Researcher: The surface this nanobody covers is a patch of strands and loops on a DUF961 family protein from Bacillota, with exposed hydrophobic side chains among charged and polar ones.

The target sequence is: MAKVMKIIPDINKTFGDLMYLGKEDRFLYVDGKKGETPTGAIYKLASSIQGGEVSVYIEGTPKEFGFMSKVSVKDVEITHRAQVSGNFANVITAINAVDIVSVDKNSSNQGNQAPGAK

The starting binder is: QVQLQESGGGLVQAGGSLRLSCAASGSKFVIEASGWYRQAPGKQREFVAISNDDITAYAGSVKGRFTISRDNAKNTVYLQMNSLEPEDTAVYYCNVKIGGENYWGQGTQVTVSA

How do they meet?

Modeller: All structures and binding outcomes here are computed, not measured. Numbering runs sequentially along each chain, not by an antibody scheme. The binder's CDR2 covers target Met19 and its surroundings, while CDR3 and nearby framework aromatics gather around target Phe67 and Met68. Each variant is compared with the reference, the best design so far.

Researcher: Does N95H improve predicted recognition of the target?

Modeller: No, predicted recognition worsens. Asn95 in CDR3 touches target Phe67 and Met68, whereas histidine keeps only Phe67. Binder Lys97 also loses its hydrogen bond to the Met68 backbone, and binder Asn102 no longer rests against Phe67. The larger ring probably unsettles the fit around this target loop.

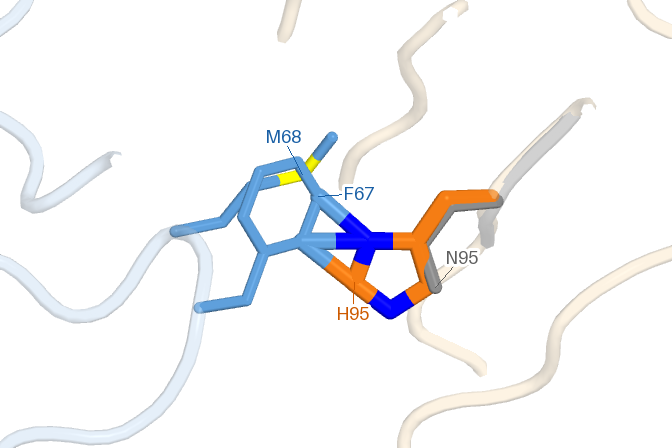
N95H near target Phe67 and Met68, with the old binder laid onto the new pose, the old side chain gray, the new one orange and target residues blue. Throughout, dashed lines are the polar contacts of just the one model drawn; a bond that most other predictions lack is treated as absent in the text.

Researcher: Tell me whether G35R leaves binding better or worse than the reference.

Modeller: Far worse, by prediction. Gly35 in CDR1 only grazes target Met68, and with arginine the binder has no reliable modelled placement. There may be no room for a long, charged side chain beside that methionine.

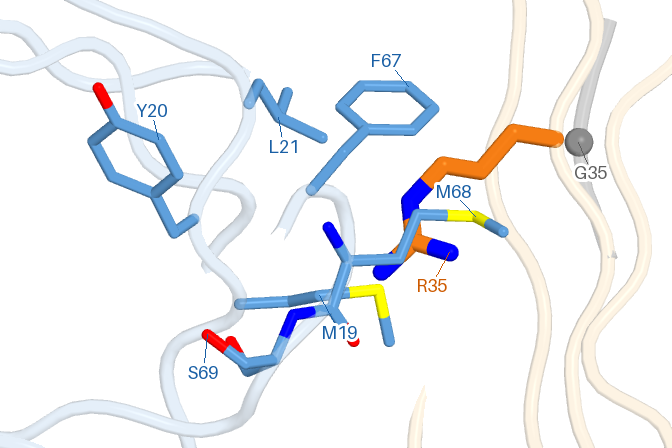
G35R laid onto the earlier design's pose, near target Met19, Leu21, Phe67 and Met68.

Researcher: I55T: good idea or bad idea for binding?

Modeller: Bad idea; predicted binding drops. Ile55 in CDR2 lies across target Asp17, Leu18, Met19, Ala46 and Ser48. The threonine variant's pose is uncertain, but a smaller, more polar side chain would plausibly cover this patch less well.

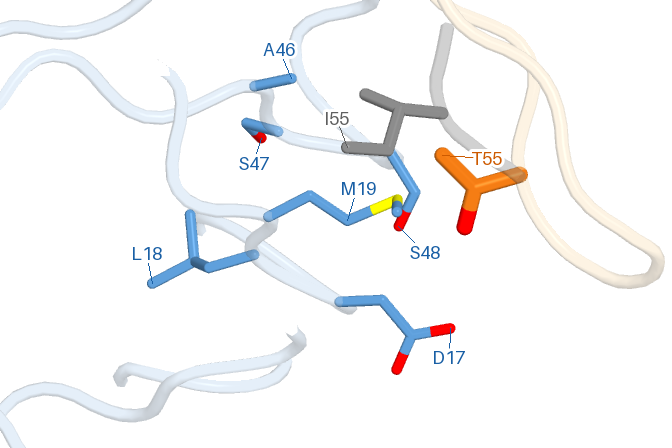
I55T beside target Asp17, Leu18, Met19, Ala46 and Ser48.

Researcher: Would you label I55F a gain, a loss or neutral?

Modeller: A predicted gain, and it becomes the reference. Phenylalanine gives up target Leu18, keeps isoleucine's other partners and adds Ser47. Nearby, binder Tyr58 shifts its backbone hydrogen bond from target Gly51 to Gly52, and binder Lys63 loses its bond to the target Gln50 backbone. A broad, flat ring seems to suit this stretch of small side chains.

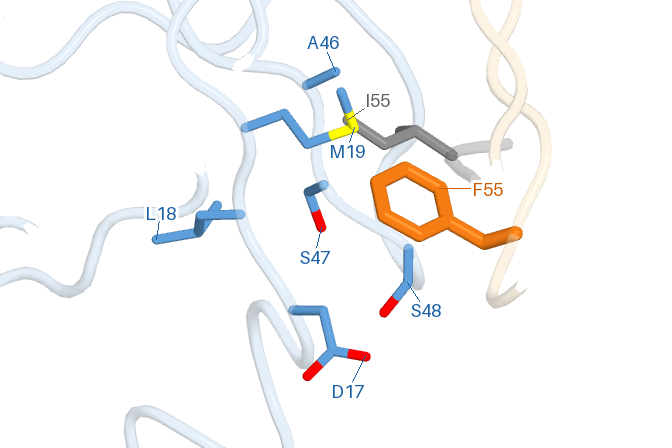
I55F against target Asp17, Met19, Ala46, Ser47 and Ser48.

Researcher: Would you expect F55P to loosen the binder's hold?

Modeller: Yes, it is expected to loosen it greatly. The phenylalanine's spread from target Asp17 and Met19 to Ser48 gives way to a complex too uncertain to interpret. Proline removes the aromatic surface and constrains the backbone, and either could matter.

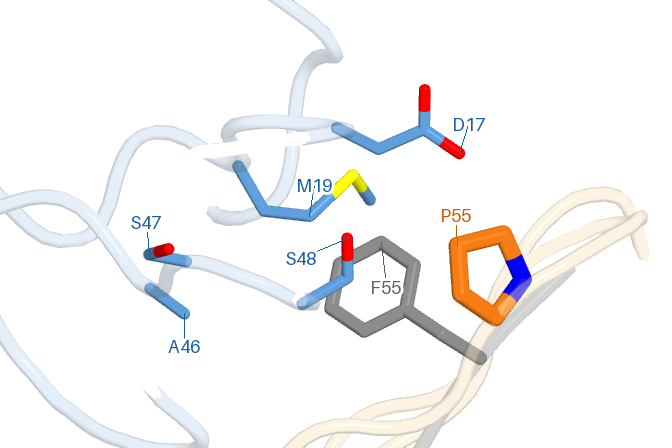
F55P near target Asp17, Met19, Ala46, Ser47 and Ser48.

Researcher: Does I50R give better recognition?

Modeller: No, predicted recognition is much worse. Ile50 in CDR2 sits against target Met19 and Met68, and with arginine no dependable binding arrangement emerges. A bulky, charged group is probably hard to accommodate between those methionines.

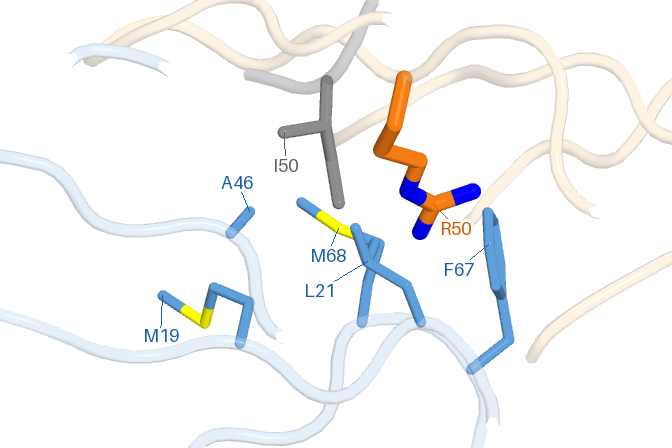
I50R among target Met19, Leu21, Ala46, Phe67 and Met68.

Researcher: Is binding better or worse with G100S?

Modeller: Better, as modelled, so Ser100 joins Phe55 in the reference. Neither glycine nor serine at this CDR3 position touches the target consistently, so the contacts don't explain the gain. Serine might restrict the loop's flexibility, but that is conjecture.

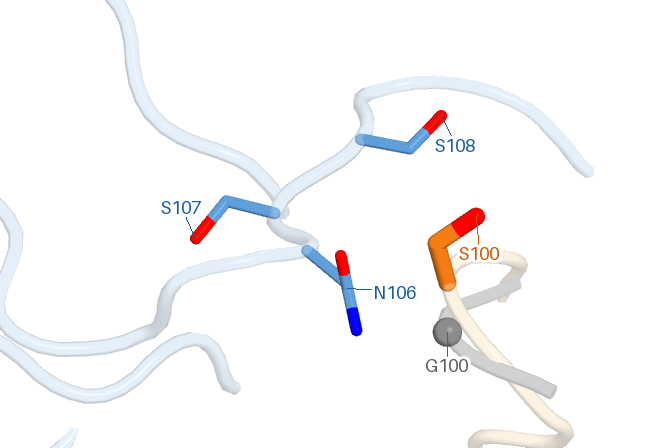
G100S with target Asn106, Ser107 and Ser108.

Researcher: Is F55L a good idea or a bad one?

Modeller: A bad one; predicted affinity falls. Leucine keeps target Asp17, Ala46, Ser47 and Ser48 but loses Met19, and binder Asn95 loses target Met68. The hydrogen bonds of binder Tyr58 and Lys63 return to their starting arrangement. Together with the isoleucine result, this suggests that ring shape matters here beyond hydrophobicity alone.

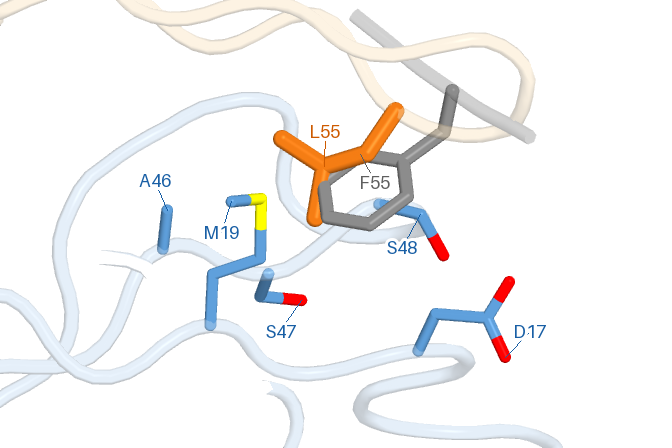
F55L beside target Asp17, Met19, Ala46, Ser47 and Ser48.

Researcher: Gain, loss or neutral for Y103W?

Modeller: Neutral in the predictions, so Tyr103 stays. That CDR3 tyrosine has no lasting contact with the target, while tryptophan reaches Gly111 and Asn112 near the target's C terminus. This polar stretch may be too mobile to reward the extra contact.

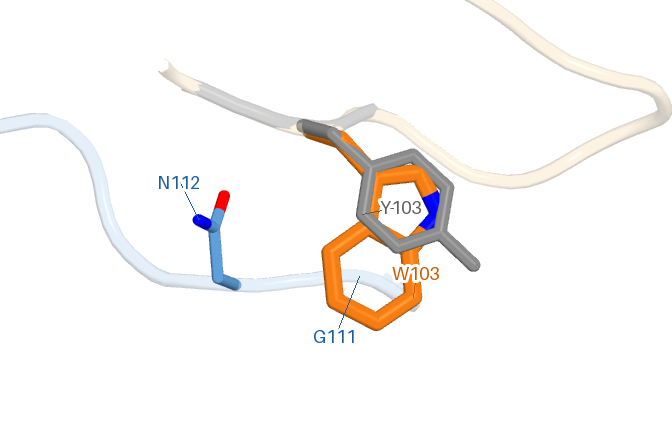
Y103W beside target Gly111 and Asn112.

Researcher: Should A33W loosen the hold?

Modeller: Yes, the modelled hold is far weaker. Ala33 in CDR1 touches target Met68, and tryptophan reaches Met19 as well. However, binder Asn52 loses Met19, binder Phe55 loses target Asp17, and contacts around target Gly51 and Gly52 rearrange. The large ring appears to crowd CDR2 out of its preferred position.

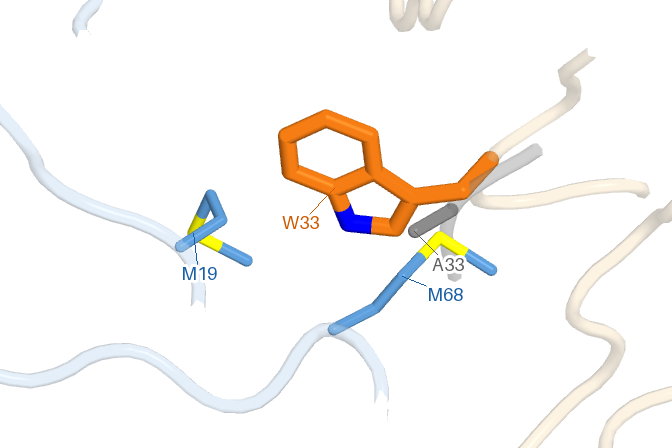
A33W next to target Met19 and Met68.

Researcher: Does N52W improve recognition?

Modeller: Yes, predicted recognition improves, and the mutation is carried forward. Asn52 in CDR2 touches only target Met19, whereas tryptophan spans Asp17, Met19, Ala46, Ser47 and Ser48. It takes over much of the patch from binder Phe55, which keeps Asp17 and Ser48, and binder Ile50 also gives up Met19. Binder Asp53 forms a salt bridge with target Lys70, though it approaches the like-charged Asp17. The broad coverage by the indole ring is the likeliest benefit.

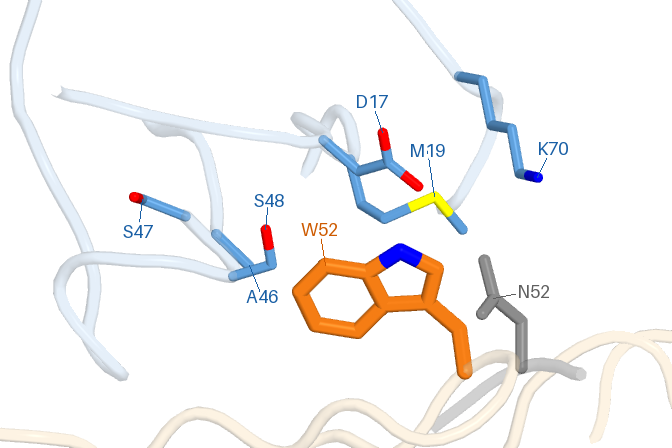
N52W with target Asp17, Met19, Ala46, Ser47, Ser48 and Lys70.

Researcher: Tell me whether I50F does better or worse than this reference.

Modeller: Much worse, according to the prediction. Binder Ile50 now touches just target Met68, and phenylalanine adds Met19, Leu21 and Ala46. But binder Trp52 loses target Ala46, Ser47 and Ser48, with binder Phe55 picking up Ala46 and Ser47. The new ring seems to displace a more valuable neighbor.

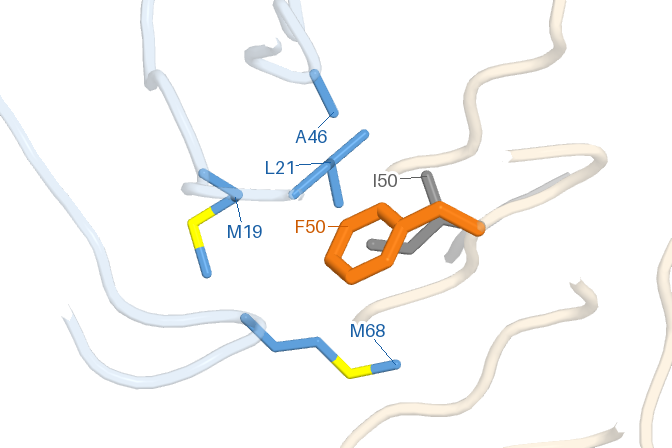
I50F among target Met19, Leu21, Ala46 and Met68.

Researcher: F55Y: good idea or bad?

Modeller: Neither, really. Predicted binding holds steady, and Phe55 stays. Tyrosine touches target Asp17 and Ser48 just as phenylalanine does, and elsewhere binder Trp104 gains target Gln113. The ring is preserved, and its hydroxyl is presumably easy to tolerate beside these polar residues.

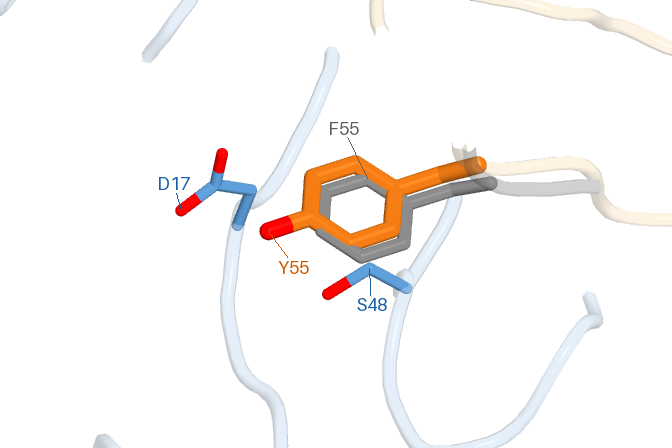
F55Y beside target Asp17 and Ser48.

Researcher: How would you label A33V?

Modeller: Neutral for predicted binding, so the reference keeps Ala33. In this reference the alanine only brushes target Met19 and Met68, while valine meets both more fully. Binder Ile50 regains Met19, binder Trp52 hydrogen-bonds to target Asp17, and binder Glu101 touches target Gln110, all without a net benefit. The position seems to have room for modest growth, though not for tryptophan.

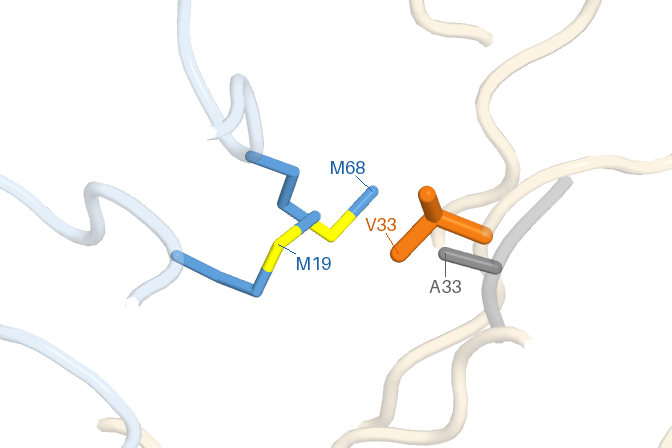
A33V next to target Met19 and Met68.

Researcher: Would you expect W52Y to weaken the hold?

Modeller: Yes, the predicted hold weakens sharply. Tyrosine keeps target Met19 and touches Lys70, but gives up Asp17, Ala46, Ser47 and Ser48. The salt bridge between binder Asp53 and Lys70 goes too. Binder Ile50 and Phe55 return to Met19, which does not compensate. Aromatic character alone seems insufficient, and the size and shape of tryptophan's fused rings probably matter.

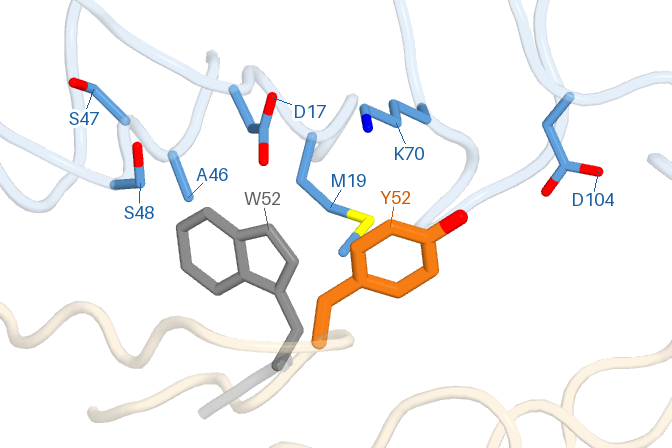
W52Y with target Asp17, Met19, Ala46, Ser47, Ser48 and Lys70.

Researcher: Does Y58Q confer improved recognition?

Modeller: No; predicted recognition is about the same, and Tyr58 stays. Either residue at this CDR2 position makes a backbone-to-backbone hydrogen bond with target Gly51, which probably explains why the side chain matters little. Binder Ile50 also regains target Met19, to no evident effect.

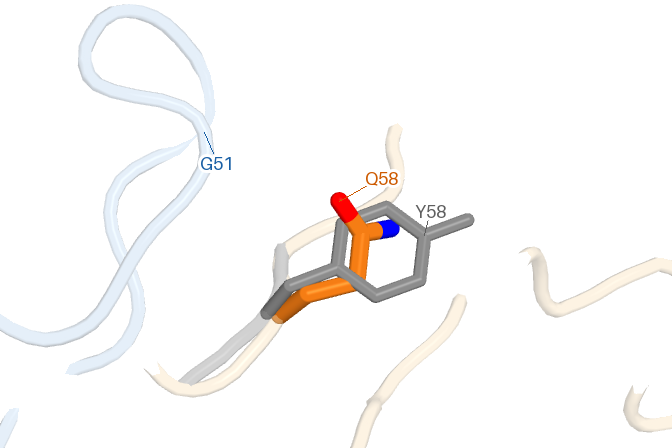
Y58Q beside target Gly51.

Researcher: Which design comes out best overall?

Modeller: The one carrying N52W/I55F/G100S. It is predicted to bind far better than the starting nanobody, and its interface is modelled with confidence.

Its sequence is: QVQLQESGGGLVQAGGSLRLSCAASGSKFVIEASGWYRQAPGKQREFVAISWDDFTAYAGSVKGRFTISRDNAKNTVYLQMNSLEPEDTAVYYCNVKIGSENYWGQGTQVTVSA

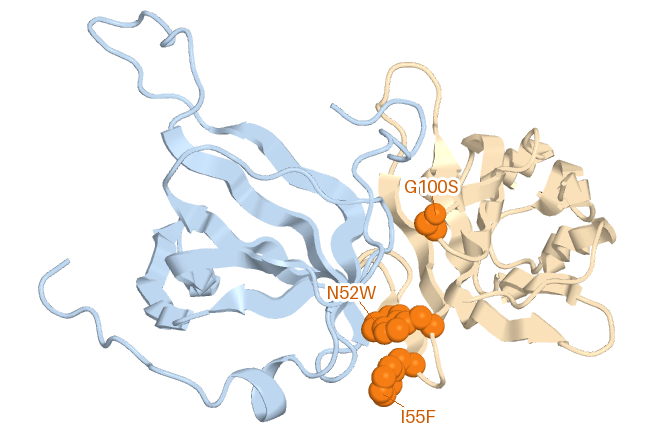
The whole final complex, with the target pale blue, the binder pale orange and side chains that differ from the start as orange spheres.

Researcher: So what does this target want from a binder?

Modeller: The predictions favor aromatic cover over target Asp17, Met19 and Ala46 through Ser48, supplied by tryptophan at binder position 52 and phenylalanine or tyrosine at 55. Around target Met68 they favor compact binder residues: alanine or valine at 33, glycine at 35, isoleucine at 50 and asparagine at 95. Serine is preferred to glycine at 100, for reasons that remain unclear.

The modelled interface also has binder Tyr37, Asn102 and Trp104 against target Phe67, and binder Phe47 against target Leu21 and Glu53. Binder Lys97 and Asn102 hydrogen-bond to the backbone of the Phe67 and Met68 loop, while binder Asp53 and Lys97 pair with target Lys70 and Asp104, respectively. None of these binder residues is varied here, so their individual worth is unknown. Binder positions 58 and 103 tolerate the substitutions tried.

The predictions argue against bulky or charged additions at binder positions 33, 35 and 50, histidine at 95, tyrosine at 52, and trading the ring at 55 for a smaller side chain. They favor added contact only where it leaves the neighboring residues well seated.